An isoleucine on one helix of the target, an anti-sigma factor antagonist from Anaeromicrobium, sits where CDR1 and CDR2 of the starting nanobody converge.

Target sequence: MSLDISYKNAGEEWIVYLSGEIDIYTANKFKETLHELSNQRIKDIKLECTNLTYMDSTGFGVLIGALKKLKAQNKNIIIENPGTNILKLLKITGLDKVFVIK

Starting binder sequence: EVQLQASGGGLVQAGGSLRLSCAASGRISGTAVSAWFRQAPGKEREFVTAISEDGRRTSYTDSVKGRFTISRDNAKNTVYLEMNSLKPEDTAVYYCATLVVYYDEDGNPVDMDEYWGQGTQVTVSS

A model of the two together, with the target as the first chain:
Amino acid sequence: MSLDISYKNAGEEWIVYLSGEIDIYTANKFKETLHELSNQRIKDIKLECTNLTYMDSTGFGVLIGALKKLKAQNKNIIIENPGTNILKLLKITGLDKVFVIK
Amino acid sequence: EVQLQASGGGLVQAGGSLRLSCAASGRISGTAVSAWFRQAPGKEREFVTAISEDGRRTSYTDSVKGRFTISRDNAKNTVYLEMNSLKPEDTAVYYCATLVVYYDEDGNPVDMDEYWGQGTQVTVSS
């Protein structure tokens, strides 16, 4: 559907605000944003998910790819305020042990 | 590469029961989770339930908890959804899916895929 992304440099971390849906139609936008932030500076990326209504495996795949770059520098992806169904998918797939969930 | 076939839908009266099956063909090299989603007319697809590859962990959306049971038979490569105490609100096309996380030799995730079956219609009359 649609995805709006904004972000800010919060010193020790990037804060990325996600609104809408992450799927095959929006995943490239999401991927390009995370790639650009890491090209500027490798640091923790905090995803603010209060307004994120949907994410499928395309979106999780983008996050897994981005995490590889961050882990080389001992940095993490933090998923903040995931919706109930997103959280259930993270837990049943084991990805809740890969990402920091807040 | 992985193909899923869902079956077992039908028309049933409220309070009734149905058992859906999802047979998989092909082999998965990653860690796989089997799931059921549903889509009612005019609504977005929603998560219903999931089961881990070894069958030890399950998850249910709140509205079906206590009424639906997911199980798997790894010898038949088939996942089942037993639906009891059905309500008209459960009317939807039910889709089975396999969610696969791929890991490298060090145990780090490197990718994730979804494989979807064609849906099977469940209609619950009042």
């Amino acid at each position: 559907m649609s995805l709006d992304i904004s972000y800010k440099n919060a010193g020790e971390e990037w804060i990325v605000y996600l609104s809408g849906e992450i799927d095959i139609y929006t995943a490239n936008k999401f991927k390009e944003t995370l790639h650009e932030l890491s090209n500027q500076r490798i640091k923790d990326i905090k995803l603010e998910c209060t307004n994120l209504t949907y994410m499928d495996s395309t979106g999780f795949g983008v996050l897994i790819g981005a995490l590889k770059k961050l882990k080389a520098q001992n940095k993490n992806i933090i998923i903040e305020n995931p919706g109930t169904n997103i959280l259930k998918l993270l837990k049943i797939t084991g990805l809740d042990k890969v990402f920091v969930i807040k | 590469e992985v193909q899923l076939q869902a079956s077992g839908g039908g028309l049933v009266q409220a309070g009734g029961s149905l058992r859906l099956s999802c047979a998989a063909s092909g082999r998965i090299s990653g860690t796989a989770v089997s799931a059921w989603f549903r889509q009612a007319p005019g609504k977005e697809r929603e998560f219903v339930t999931a089961i881990s590859e070894d069958g030890r962990r399950t998850s249910y959306t709140d509205s079906v908890k206590g009424r639906f049971t997911i199980s798997r038979d790894n010898a038949k490569n088939t996942v089942y959804l037993e639906m009891n105490s059905l309500k008209p609100e459960d009317t939807a096309v039910y889709y089975c899916a396999t969610l696969v996380v791929y890991y490298d030799e060090d145990g780090n995730p490197v990718d994730m895929d979804e494989y979807w079956g064609q849906g099977t219609q469940v209609t619950v009359s009042s």

That residue, target Ile92, lies against binder Val33, Ala50 and Arg57. Nearby, binder Asp62 forms a salt bridge with target Lys88, while CDR3 reaches across target Ser57, Phe60, Ile64, Leu95 and Val98. All structures and effects described here come from computation, not experiment. Each mutant is made from, and compared with, the best design so far, called the incumbent.

## Mutant 1: Pro109Lys

From what the model says, Pro109Lys likely diminishes binding greatly. Binder Pro109, in CDR3, rests on target Ile64 and Val98, and the lysine mutant cannot be placed with confidence. A flexible, charged side chain probably suits this hydrophobic patch poorly.

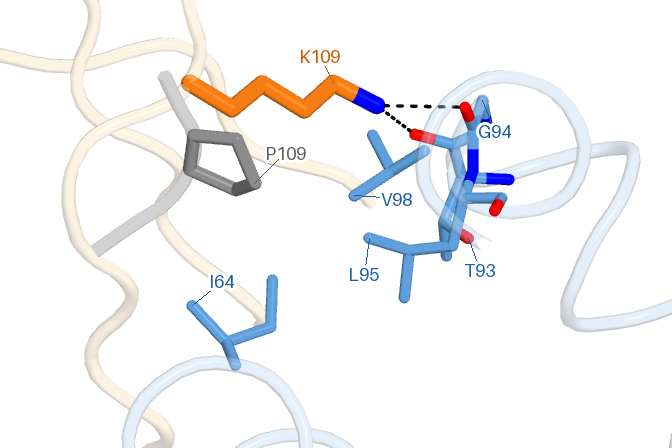
Pro109Lys, with the old side chain gray, the new one orange, and target residues including Ile64, Leu95 and Val98 blue. Here and below, any dashes link polar atoms that lie close in one sampled model; the description keeps to bonds found in a majority of the models.

## Mutant 2: Glu114Gln

Given Glu114Gln, the model expects much improved binding, and this mutant becomes the incumbent. In CDR3, binder Glu114 holds a negative charge near target Asp56. Glutamine removes that repulsion, the probable source of the gain, and hydrogen-bonds to both the backbone and side chain of target Ser57. Binder Phe37 also gains packing against target Tyr54 and Leu89.

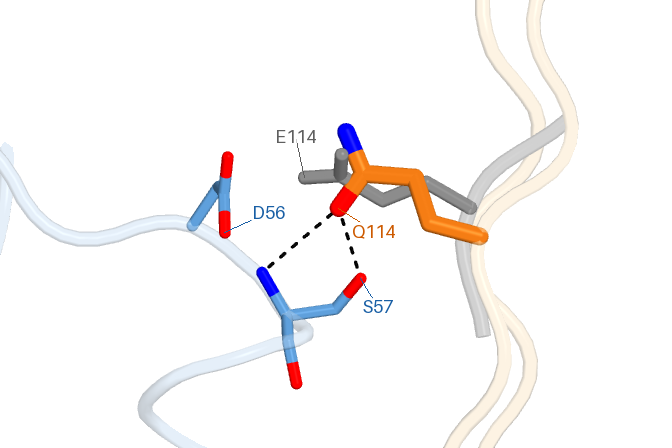
Glu114Gln beside target Asp56 and Ser57.

## Mutant 3: Leu99Ile

By the model's reckoning, the Leu99Ile mutant is a weaker binder than the incumbent. Binder Leu99, in CDR3, only grazes target Ser57, and isoleucine adds faint contacts with target Leu89 and Thr93. These marginal contacts do not explain the loss.

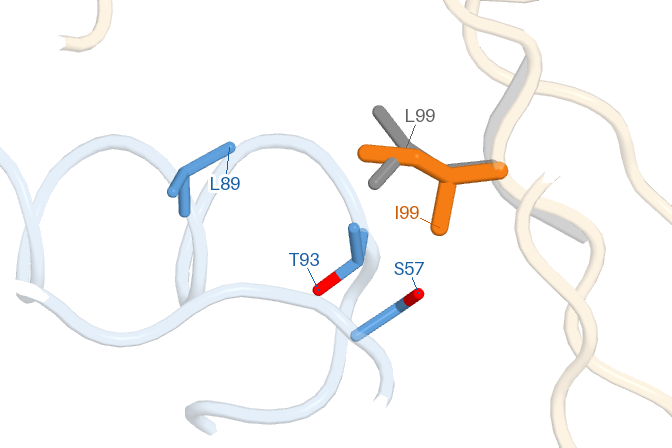
Leu99Ile with target Ser57, Leu89 and Thr93.

## Mutant 4: Val33Gln

The model indicates that Val33Gln likely weakens binding sharply. Binder Val33, in CDR1, packs against target Ile92 and Thr93, whereas glutamine yields no reliable complex. Its longer, polar side chain may fit badly where a compact hydrophobic one meets the helix.

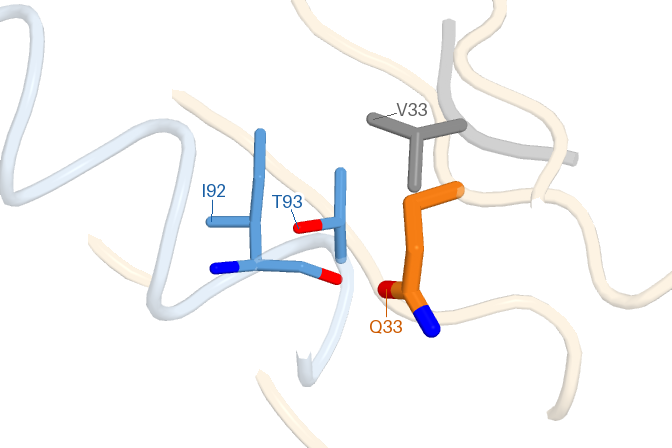
Val33Gln beside target Ile92 and Thr93.

## Mutant 5: Leu99Pro + Val101Ile

With Leu99Pro + Val101Ile, binding is expected to improve, and both CDR3 substitutions are carried forward. Proline, like leucine, only brushes target Ser57. Binder Ile101 packs against target Thr93, where valine made light contact with target Thr93 and Leu95, although binder Gln114 loses its hydrogen bond to the target Ser57 backbone. Fuller packing or a stiffer loop could be responsible, but neither substitution is tested alone.

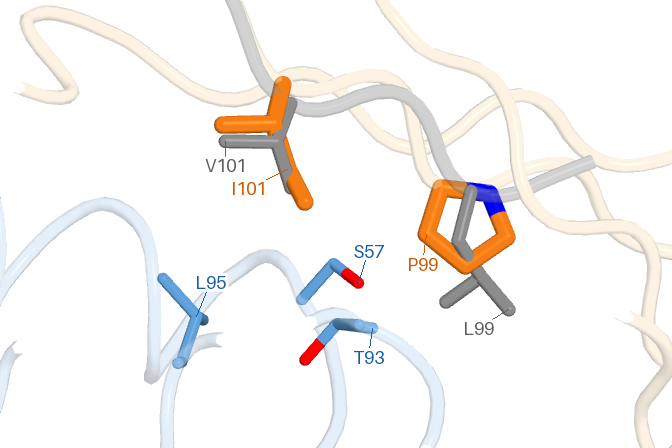
Leu99Pro + Val101Ile with target Ser57, Thr93 and Leu95.

## Mutant 6: Ala50Tyr + Ile101Arg

The model rates Ala50Tyr + Ile101Arg a far weaker binder than the incumbent. Binder Ala50, in CDR2, sits against target Ile92, and binder Ile101 against target Thr93. The mutant has no dependable placement. Crowding by tyrosine or partial burial of the arginine charge could each account for this.

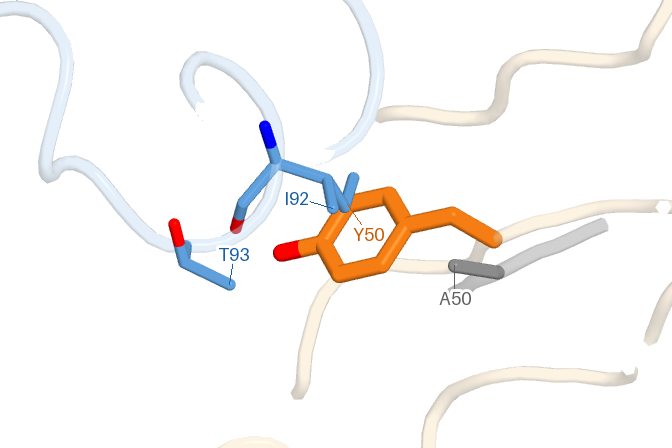
Ala50Tyr laid onto the earlier design's pose, near target Ile92 and Thr93.

## Mutant 7: Ala50Thr + Met112Phe

According to the model, Ala50Thr + Met112Phe likely reduces binding severely. In the incumbent, binder Ala50 meets target Ile92, and binder Met112, in CDR3, lies among target Ser57, Phe60, Ile64 and Leu95. No confident arrangement emerges for the mutant. Both substitutions add bulk at packed positions, so either may overfill its space.

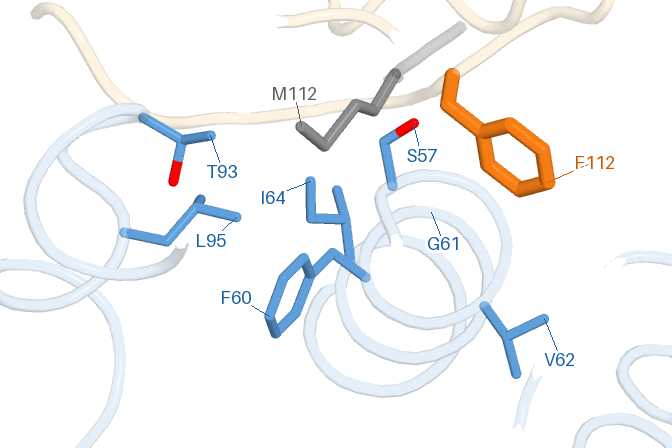
Met112Phe among target residues including Ser57, Phe60, Ile64 and Leu95.

## Mutant 8: Val33Ala + Val110Ala

Given Val33Ala + Val110Ala, the model expects greatly diminished binding. Binder Ala33 scarcely reaches target Ile92 and Thr93, and binder Arg57 loses its packing on that isoleucine. In CDR3, Ala110 trades slight contacts with target Ile64 and Lys68 for a backbone hydrogen bond to the lysine. Binder Pro99 and Ile101 gain packing, but apparently too little to offset the looser fit around target Ile92.

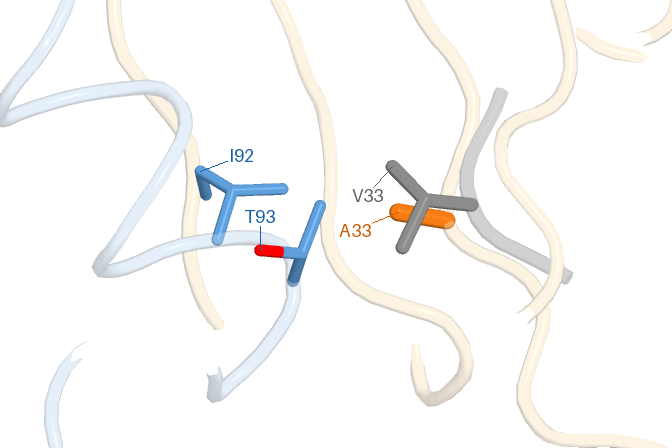
Val33Ala beside target Ile92 and Thr93.

## Mutant 9: Arg57Val

By the model's reckoning, Arg57Val binds more weakly than the incumbent. Binder Arg57, in CDR2, hydrogen-bonds to the backbone of target Lys91 and Ile92 and packs against the latter. Valine keeps the packing, but its side chain cannot donate hydrogen bonds, which probably explains the decline.

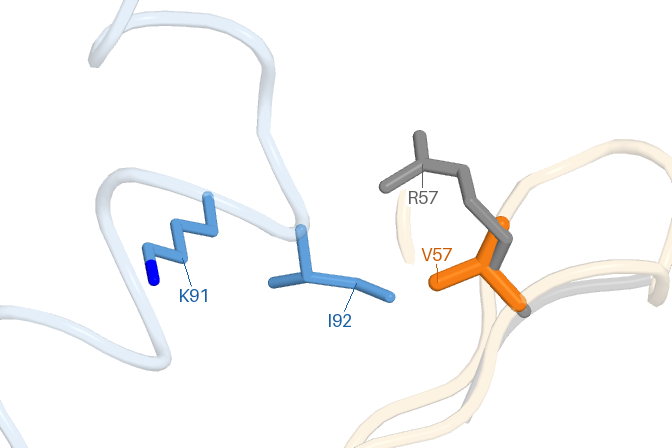
Arg57Val with target Lys91 and Ile92.

## Mutant 10: Ser59Arg

From what the model says, Ser59Arg likely diminishes binding greatly. Binder Ser59, in CDR2, lightly touches target Lys88 and Ile92, and with arginine the binding geometry becomes uncertain. A long, positive side chain may crowd the helix and repel its lysines.

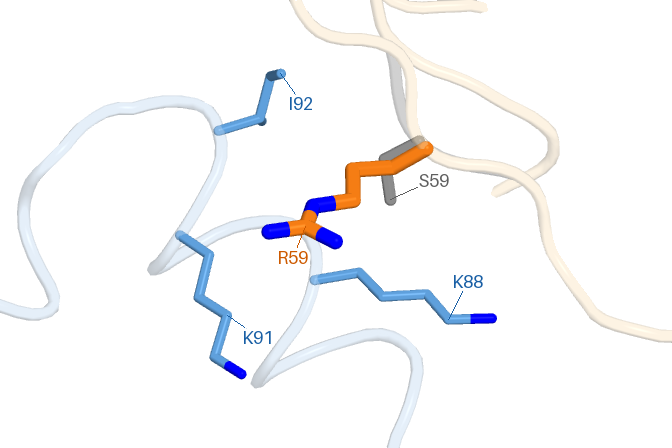
Ser59Arg laid onto the earlier design's pose, near target Lys88, Lys91 and Ile92.

## Mutant 11: Arg57Tyr

With Arg57Tyr, the model expects diminished binding. Tyrosine loses the hydrogen bonds to the backbone of target Lys91 and Ile92 and only skims the isoleucine. Together with the valine result, this suggests that arginine's reach to the backbone carbonyls matters.

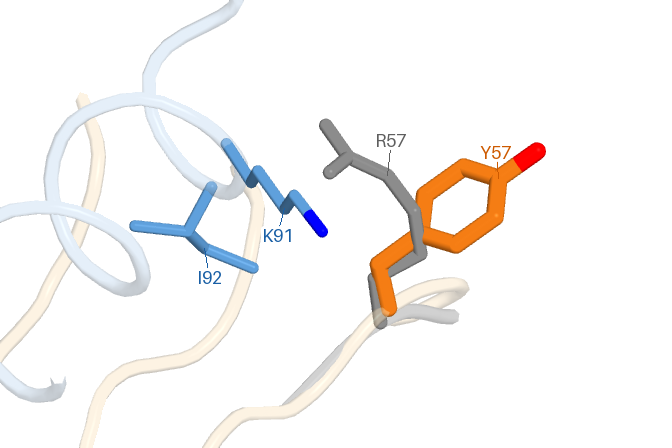
Arg57Tyr with target Lys91 and Ile92.

## Mutant 12: Gln114Arg

The Gln114Arg mutant is predicted to be a much weaker binder than the incumbent. Binder Gln114 packs against and hydrogen-bonds to target Ser57, while arginine gives no trustworthy complex. A positive charge might seem to complement target Asp56, but arginine is possibly too long for this spot.

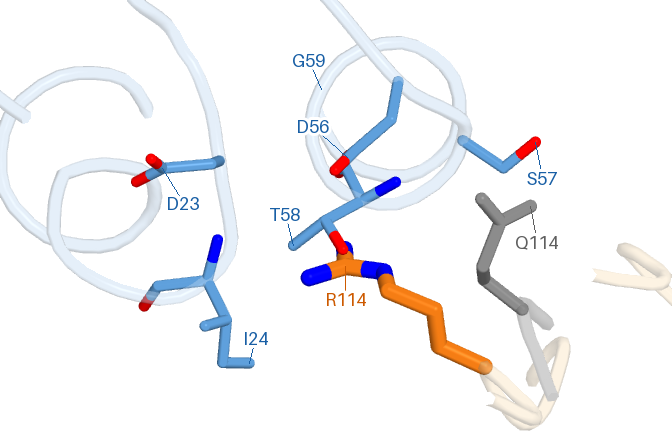
Gln114Arg laid onto the earlier design's pose, near target residues including Asp23, Asp56 and Ser57.

## Mutant 13: Val110Ala

The model indicates that Val110Ala likely has little or no effect on binding, so the incumbent stays. Glancing contacts with target Ile64 and Lys68 again give way to a backbone hydrogen bond to the lysine, and binder Met112 gains packing on target Thr93. This neutral result points to Val33Ala as the main liability in mutant 8.

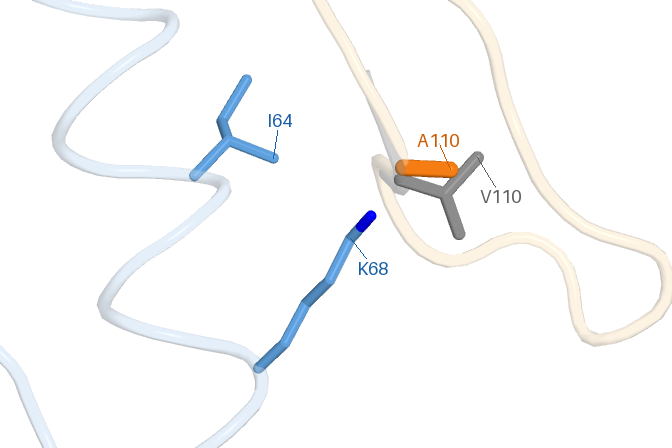
Val110Ala beside target Ile64 and Lys68.

## Mutant 14: Ser59Phe

Given Ser59Phe, the model expects much poorer binding. Phenylalanine packs against target Lys88, Lys91 and Ile92, a stretch that serine hardly touches. However, binder Phe37, Phe47 and Arg57 lose their packing on target Leu89, Lys88 and Ile92, respectively. As with arginine, bulk here plausibly displaces the helix from its other partners.

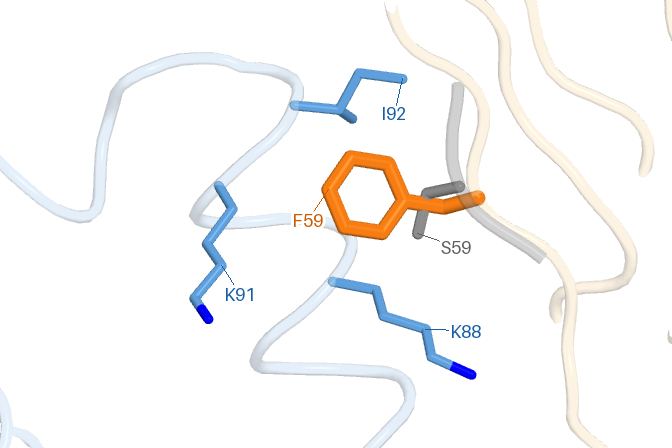
Ser59Phe with target Lys88, Lys91 and Ile92.

## Mutant 15: Met112Ala

By the model's reckoning, Met112Ala is a stronger binder than the incumbent, which it replaces. Alanine keeps only target Phe60 among methionine's partners, and binder Phe37 loses its packing on target Leu89. In exchange, binder Ile101 packs against target Leu95, while binder Gln114 meets target Asp56 and regains its hydrogen bond to the target Ser57 backbone. The smaller residue may let CDR3 settle closer.

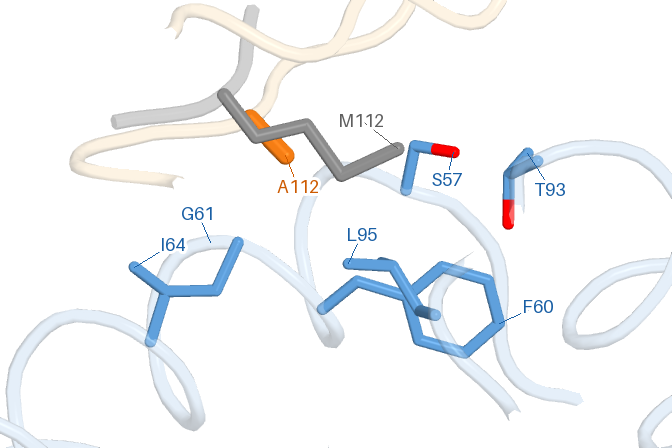
Met112Ala among target residues including Ser57, Phe60, Ile64 and Leu95.

## Mutant 16: Ala112His

According to the model, Ala112His likely weakens binding sharply. Histidine rests on target Gly61 instead of Phe60. Binder Ile101 loses its packing on target Thr93, and binder Gln114 loses the contacts it just gained. A new hydrogen bond from binder Asn108 to target Lys71 does not compensate, and the rigid ring probably shifts the loop.

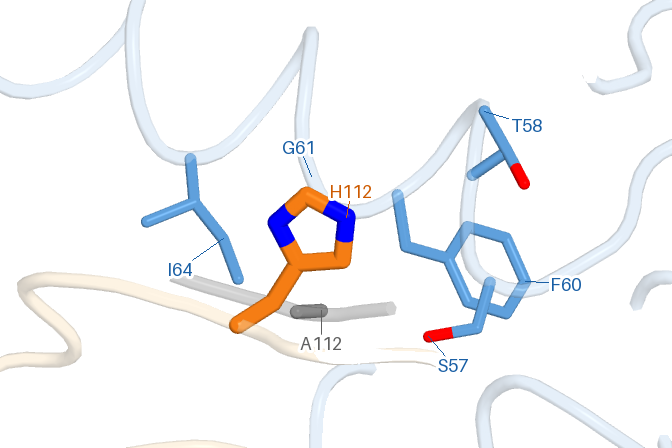
Ala112His among target residues including Ser57, Phe60 and Gly61.

## The resulting design

The best design is mutant 15, which carries Leu99Pro + Val101Ile + Met112Ala + Glu114Gln. It is predicted to bind far better than the starting nanobody, through a confidently modelled interface.

Final binder sequence: EVQLQASGGGLVQAGGSLRLSCAASGRISGTAVSAWFRQAPGKEREFVTAISEDGRRTSYTDSVKGRFTISRDNAKNTVYLEMNSLKPEDTAVYYCATPVIYYDEDGNPVDADQYWGQGTQVTVSS

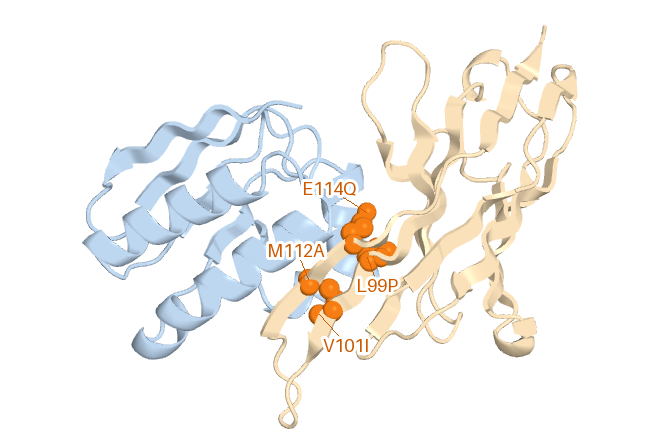
The whole final complex, with the target pale blue, the binder pale orange, and side chains that differ from the start as orange spheres.

## What the target wants

Around target Ile92, the predictions favor valine at binder position 33 for close packing, arginine at 57 for hydrogen bonds to the target backbone, and a small serine at 59. Binder Ala50 also packs here, though its replacements are tested only in pairs. The framework supplies contacts that no mutant tests directly: binder Phe37 with target Tyr54, binder Phe47 with target Asn85, Lys88 and Leu89, and binder Asp62 with target Lys88.

In CDR3, the predictions favor neutral, hydrogen-bonding glutamine at 114 beside target Asp56 and Ser57, alanine at 112 against target Phe60, and proline at 109 on target Ile64 and Val98. Binder Pro99 and Ile101 are favored as a pair, and position 110 accepts valine or alanine. The predictions disfavor a charge of either sign at 114, lysine at 109, bulk at 59 or 112, and a smaller or polar residue at 33. A side chain that adds contacts of its own can still lower predicted binding if its neighbors lose theirs.